Interviewer: The target is a DUF1841 domain-containing protein from Verrucomicrobiota: MMNLEQLSGALVQMGCPPGKSPEMAAQLDRRARQLAEQLQGRTYEEALLHLLTLMRQGWAAKERNGEPPPGMNTFP
The starting minibinder is: MSLEEFKARADKKVEEIKTSPDGEKVADELFEELKEIGEMREKKGDVFILLALAIEADDAADALSNKKLKKKFRKLAAKLQKIAERIAKQ

This is the structural model for those sequences.
């Protein structure tokens, strides 16, 4: 089971800037816990894996278009 | 406003929903803010921001005792999550 430091490191390996990866890790952890509480039969680990897949897919699409990773400096 | 500043402000509003006699007015304000930001970010394809909005919507639902308002926020969180999932596949 991955702790927040390991999750942050995994995000860096996926392309997240190291200065932002702790924040992203905390956010994904919090969302995974919310989803595990609401969805029948889904564990924290299954929810977290799903969220990591979404982040990877979103980053891959942005990278192909030469755009920065989602969520960095684009808030209104 | 940065994502961090947005989260801090939204979390403060969620706390006000739990503690303030004006909690349902604060909830209405937060709902409109999350909805408007979600519509904007859907157009920009920003998965991580959409997930952040879903977090705050479900936190607001957890803070509310009014079943109708609670359901409104649950539906918003689910919609934001589904939009993020659709965009990630593109």
């Amino acid at each position: 089971m991955m702790n927040l430091e390991q999750l942050s490191g995994a995000l860096v390996q996926m392309g997240c800037p190291p200065g932002k990866s702790p924040e992203m890790a905390a956010q994904l952890d919090r969302r995974a816990r919310q989803l595990a509480e609401q969805l029948q039969g889904r564990t924290y680990e299954e929810a977290l894996l799903h969220l990591l897949t979404l982040m990877r897919q979103g980053w891959a699409a942005k990278e192909r278009n030469g755009e920065p990773p989602p969520g960095m400096n684009t808030f209104p | 406003m940065s994502l961090e500043e947005f989260k801090a402000r939204a979390d403060k509003k969620v706390e006000e929903i739990k503690t303030s006699p004006d909690g349902e007015k604060v909830a209405d304000e937060l709902f409109e803010e999350l909805k408007e930001i979600g519509e904007m970010r859907e157009k920009k394809g920003d998965v991580f921001i959409l997930l952040a909005l879903a977090i705050e919507a479900d936190d607001a639902a957890d803070a509310l005792s009014n079943k109708k308002l609670k359901k409104k926020f649950r539906k918003l969180a689910a919609k934001l999550q589904k939009i993020a999932e659709r965009i990630a596949k593109q």

Designer: Every structure and effect on binding here is computed, not measured.

Interviewer: How does I37M stack up against the starting design?

Designer: Roughly level, by prediction, so the start remains the running best. Ile37, in the binder's second helix, rests against target Phe75, while methionine finds no lasting partner. That particular contact seems dispensable.

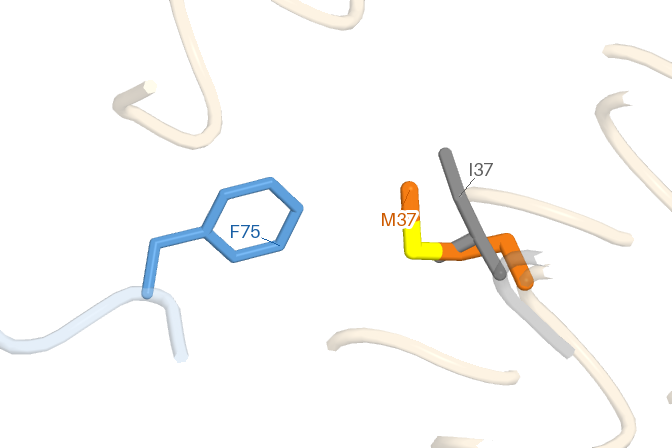
I37M beside target Phe75, with the old side chain gray, the new one orange and target residues blue. In every panel, a dashed line is a polar contact in that particular model; the text goes by what most predictions agree on, which may be fewer bonds.

Interviewer: How would binding shift with I37V+I49Y+A52G?

Designer: It would probably not shift, and nothing is kept. Binder Val37 loses target Phe75. In the binder's third helix, Tyr49 only grazes target Thr74 where isoleucine covered Gly71 and Phe75, and position 52 still skims target Gln27. Binder Met1 and Phe6 also leave Phe75. The contacts don't explain why these losses cost so little.

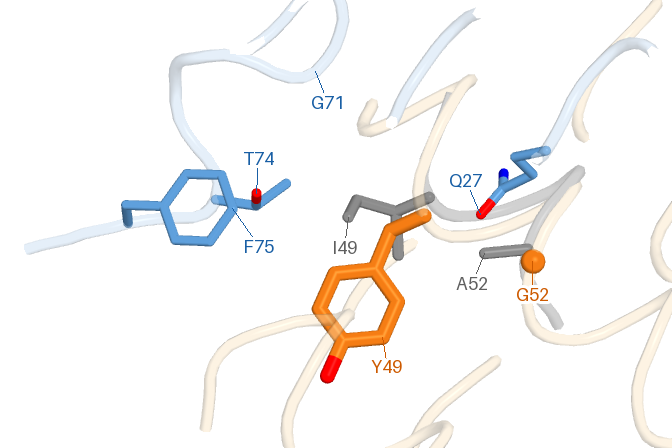
I49Y and A52G near target Gln27, Gly71, Thr74 and Phe75.

Interviewer: Would M1N+L51Q+E85H hurt how the binder sticks?

Designer: Yes, it's predicted to hurt badly, so the start stays. The variant cannot be placed reliably. In the start, binder Met1 meets target Phe75, binder Leu51 meets the target's own Leu51, and binder Glu85 hydrogen-bonds to target His50 while touching Leu54. Making hydrophobic contacts polar may contribute, but no single mutation can be blamed.

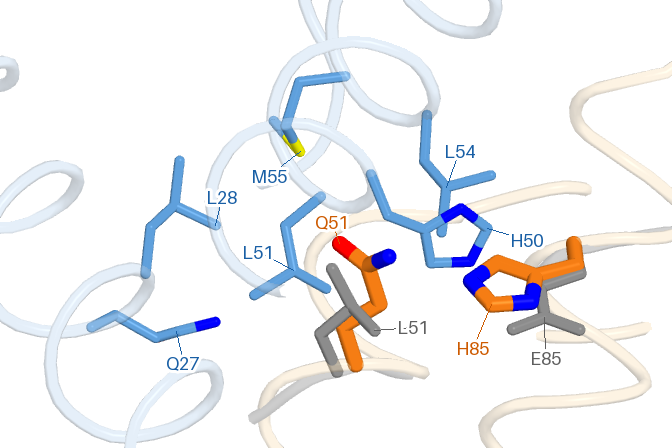
L51Q and E85H laid onto the earlier pose, near target His50, Leu51 and Leu54.

Interviewer: Rank F48W against the running best: which binds more strongly?

Designer: The variant is predicted stronger and becomes the running best. Phe48, in the binder's third helix, lies against target Met24, Gln27 and Met55. Tryptophan keeps those contacts and the backbone hydrogen bond to Gln27, and also reaches target Glu23. Its broader ring plausibly covers more of this patch.

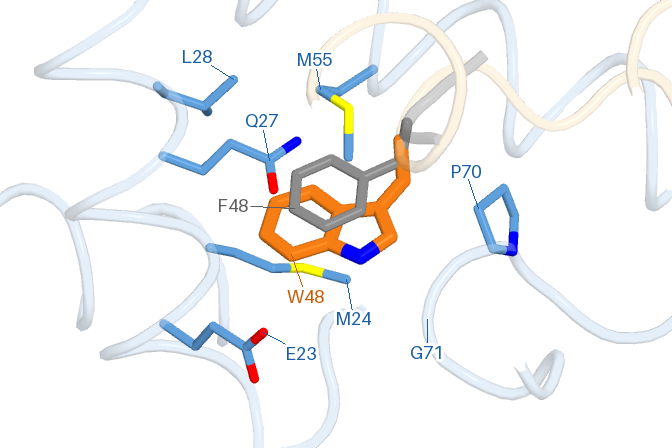
F48W among target Glu23, Met24, Gln27 and Met55.

Interviewer: Does A54Y+D58N+A88Q leave affinity intact?

Designer: No, predicted affinity drops sharply, and the set is discarded. No dependable pose emerges. Binder Asp58 normally forms a salt bridge with target Arg31 and a hydrogen bond with Gln38, and asparagine removes its charge. Binder Ala54 sits near target Arg31, and binder Ala88 against target Leu54, so larger side chains might crowd either spot.

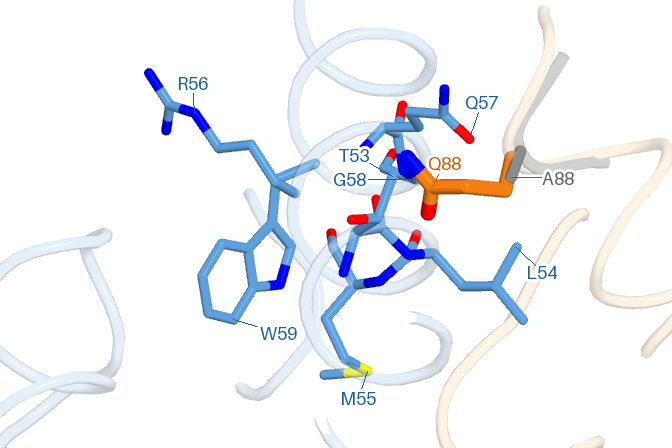
A88Q laid onto the earlier pose, near target Leu54, Gln57 and Gly58.

Interviewer: Would E4R+I49A+A88E be preferred over the running best?

Designer: No, the running best is expected to bind better, and it stays. Binder Arg4 turns a repulsion with target Glu23 into a salt bridge, binder Ala49 still touches target Phe75, and binder Glu88 keeps target Leu54 while hydrogen-bonding to the Gly58 backbone. Those changes don't explain the decline, though elsewhere binder Arg41 and Gln90 lose target Pro76 and Arg64, respectively.

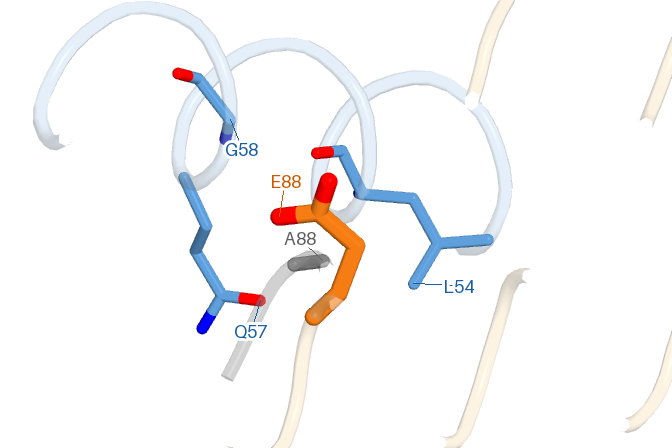
A88E beside target Leu54, Gln57 and Gly58.

Interviewer: How does Q81I stack up?

Designer: Far behind in predicted binding, so glutamine stays. Gln81, in the binder's fourth helix, hydrogen-bonds to target Arg31. Isoleucine's side chain cannot, and the variant has no trustworthy pose. This suggests the arginine needs a polar neighbour here.

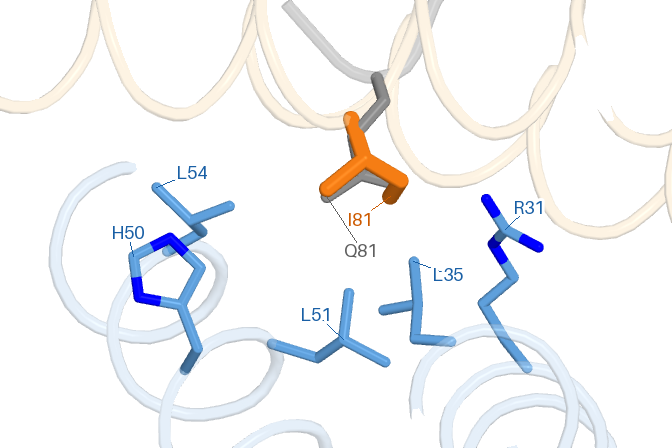
Q81I near target Arg31, Leu35 and His50.

Interviewer: How would binding shift with A54S+D62H+R74Y?

Designer: No shift is predicted, and none of them is carried forward. Binder Ser54 presses on target Arg31, which alanine only brushed. Binder His62 hydrogen-bonds to target Glu37, replacing an acid facing an acid, and binder position 74 still hardly reaches target Gln38. The tidier chemistry brings no evident benefit.

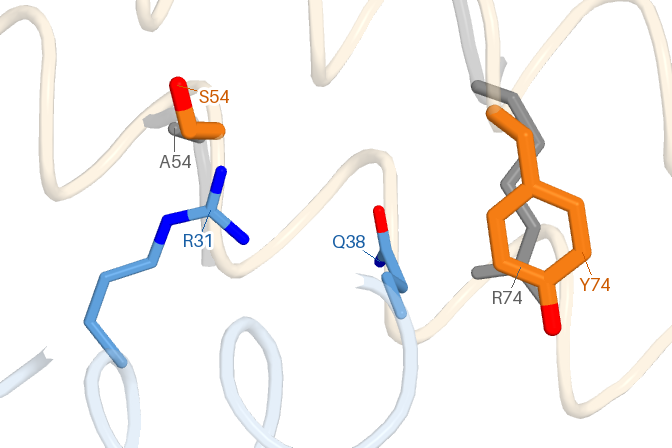
A54S and R74Y with target Arg31 and Gln38.

Interviewer: Would L3F hurt?

Designer: No, it likely has no real effect, so the running best is unchanged. In the binder's first helix, phenylalanine leans on target Phe75 as leucine did. Binder Glu4 gains a salt bridge to target Lys20 while binder Lys7 loses its hydrogen bond to target Gln27, perhaps an even trade.

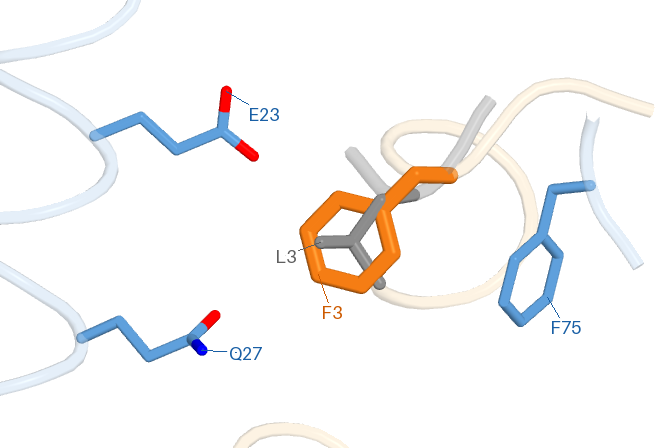
L3F near target Glu23, Gln27 and Phe75.

Interviewer: Which binds more strongly, L3F+W48F+K89S or the running best?

Designer: The variant, by prediction, and all three mutations carry forward. Binder Phe3 now extends beyond target Phe75 to Glu23, Gln27 and Met72, with a backbone hydrogen bond to Met72. The binder's restored Phe48 gives up Glu23 and its hydrogen bond to Gln27 but also meets Met72. Binder Ser89 grazes target Gln57, where lysine had no stable contact. The phenylalanines may cooperate around Met72, though this step cannot separate them from K89S.

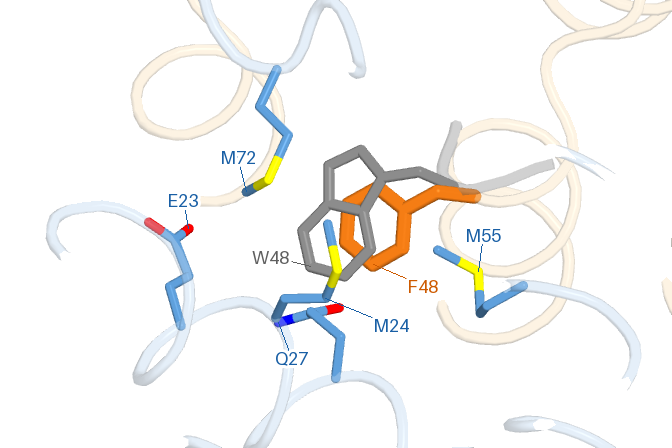
W48F among target Met24, Gln27, Met55 and Met72.

Interviewer: Does F6W+I37V+F48I leave affinity intact?

Designer: No, computed affinity falls steeply, and the set is dropped. Binder Trp6 and Val37 still touch target Phe75. Binder Ile48 keeps target Met24 and Met55 but trades Gln27 and Met72 for Leu28, and binder Met1 loses its backbone bond to Phe75. Losing the flat ring at 48 is a plausible cause, though it isn't isolated.

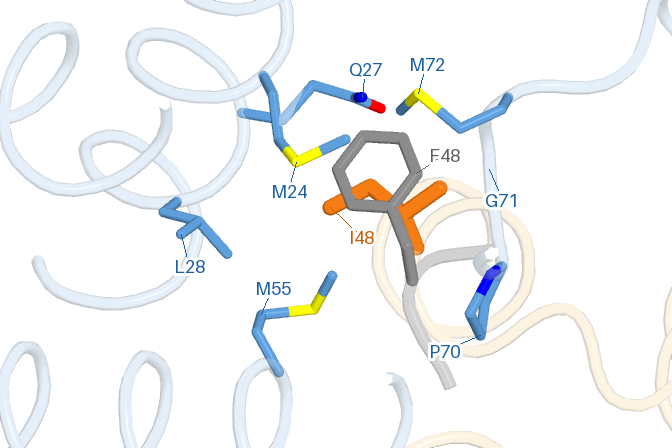
F48I among target Met24, Gln27, Leu28, Met55 and Met72.

Interviewer: Would F3W be preferred for engaging the target?

Designer: No, neither is predicted to bind better, so binder Phe3 stays. Tryptophan still covers target Gln27, Met72 and Phe75, but loses Glu23 and the backbone bond to Met72. Either ring seems to serve.

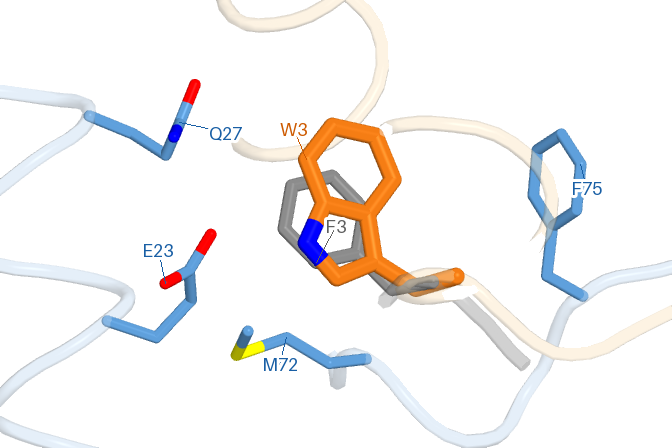
F3W with target Glu23, Gln27, Met72 and Phe75.

Interviewer: How does S2E+L53W+A77E compare with the running best?

Designer: Behind it in modelled binding, so it isn't kept. Binder Glu77 gains a salt bridge to target Arg31 and a hydrogen bond to Gln38, binder Trp53 newly reaches target Phe75, and position 2 stays peripheral. However, binder Phe3, Met40 and Arg41 lose target Glu23, Pro76 and Thr74, respectively. The new contacts may unsettle existing ones.

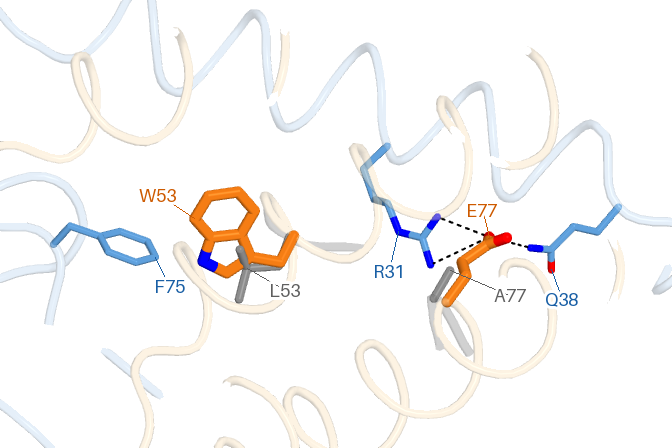
A77E and L53W with target Arg31, Gln38 and Phe75.

Interviewer: How would binding shift with Q81S?

Designer: It is predicted to weaken greatly, so binder Gln81 stays. Serine still hydrogen-bonds to target Arg31 but lacks glutamine's contact with target Leu35, and binder Glu4 loses its salt bridge to target Lys20. Taken with Q81I, this suggests the position needs length as well as polarity.

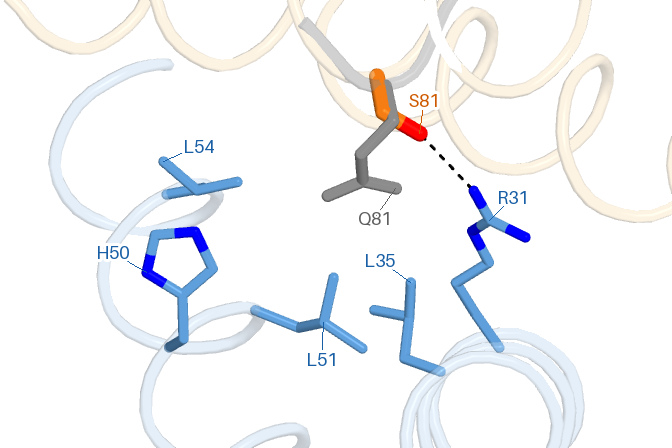
Q81S near target Arg31 and Leu35.

Interviewer: Would L51I hurt?

Designer: No real effect is expected, and leucine is retained. Binder Ile51 keeps the contact with target Leu51 and adds target Arg31. This hydrophobic spot appears to accept either branching pattern.

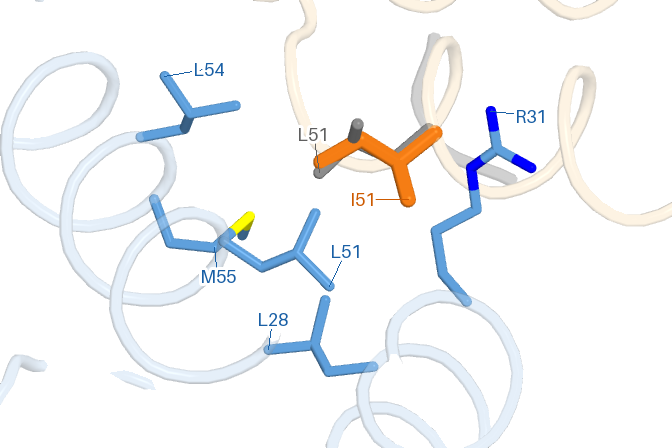
L51I among target Leu28, Arg31 and Leu51.

Interviewer: Rank R41M against the running best.

Designer: The variant appears stronger in the prediction and becomes the running best. Arg41, in the binder's second helix, hydrogen-bonds to the backbone of target Thr74, whereas methionine settles against target Asn73. Binder Lys44 joins it there, and binder Asp46 engages target Pro70 and Gly71. An uncharged side chain may let this target loop sit more snugly.

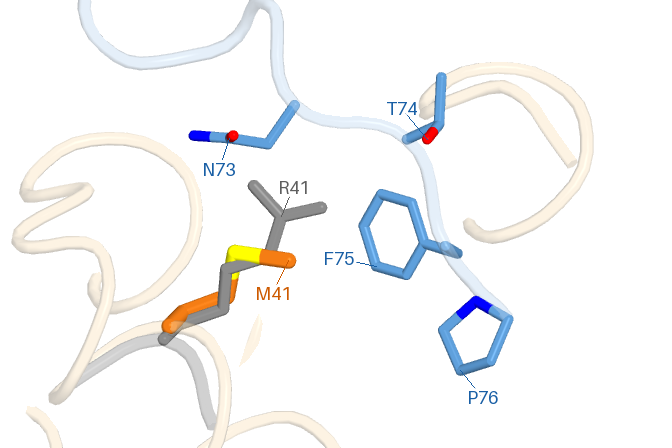
R41M beside target Asn73, Thr74, Phe75 and Pro76.

Interviewer: Which design is best overall?

Designer: The start with L3F+R41M+K89S, predicted to bind far better, with a confidently modelled interface: MSFEEFKARADKKVEEIKTSPDGEKVADELFEELKEIGEMMEKKGDVFILLALAIEADDAADALSNKKLKKKFRKLAAKLQKIAERIASQ

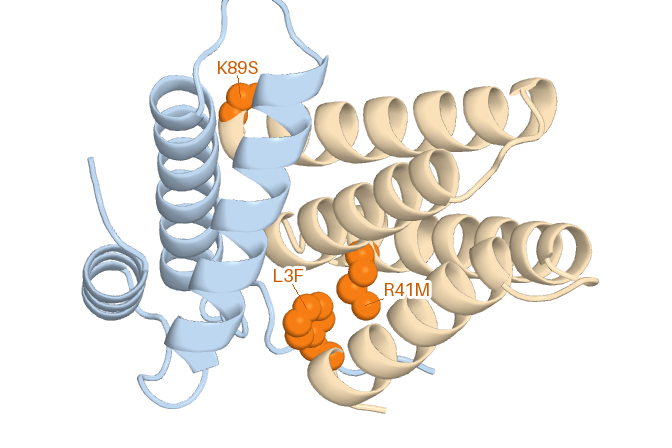
The final complex, with the target pale blue, the binder pale orange and side chains differing from the start as orange spheres.

Interviewer: What does this target want from a binder?

Designer: The predictions favor aromatic rings at binder positions 48, against target Met24, Gln27 and Met55, and 3, between target Gln27 and Phe75. They favor methionine at binder 41 beside target Asn73, leucine or isoleucine at binder 51, and a long, polar glutamine at binder 81 facing target Arg31. The best design also keeps binder Asp58, Asp59 and Glu85 opposite target Arg31, Arg30 and His50, with binder Ile55 and Ala88 as hydrophobic contacts, though none is varied alone.

The predictions argue against a short or hydrophobic side chain at binder 81. Less certainly, since these came in combinations, they disfavor removing the ring at 48, making 51 polar, enlarging 88 or losing the acids at 58 and 85. An added salt bridge does not guarantee better predicted binding.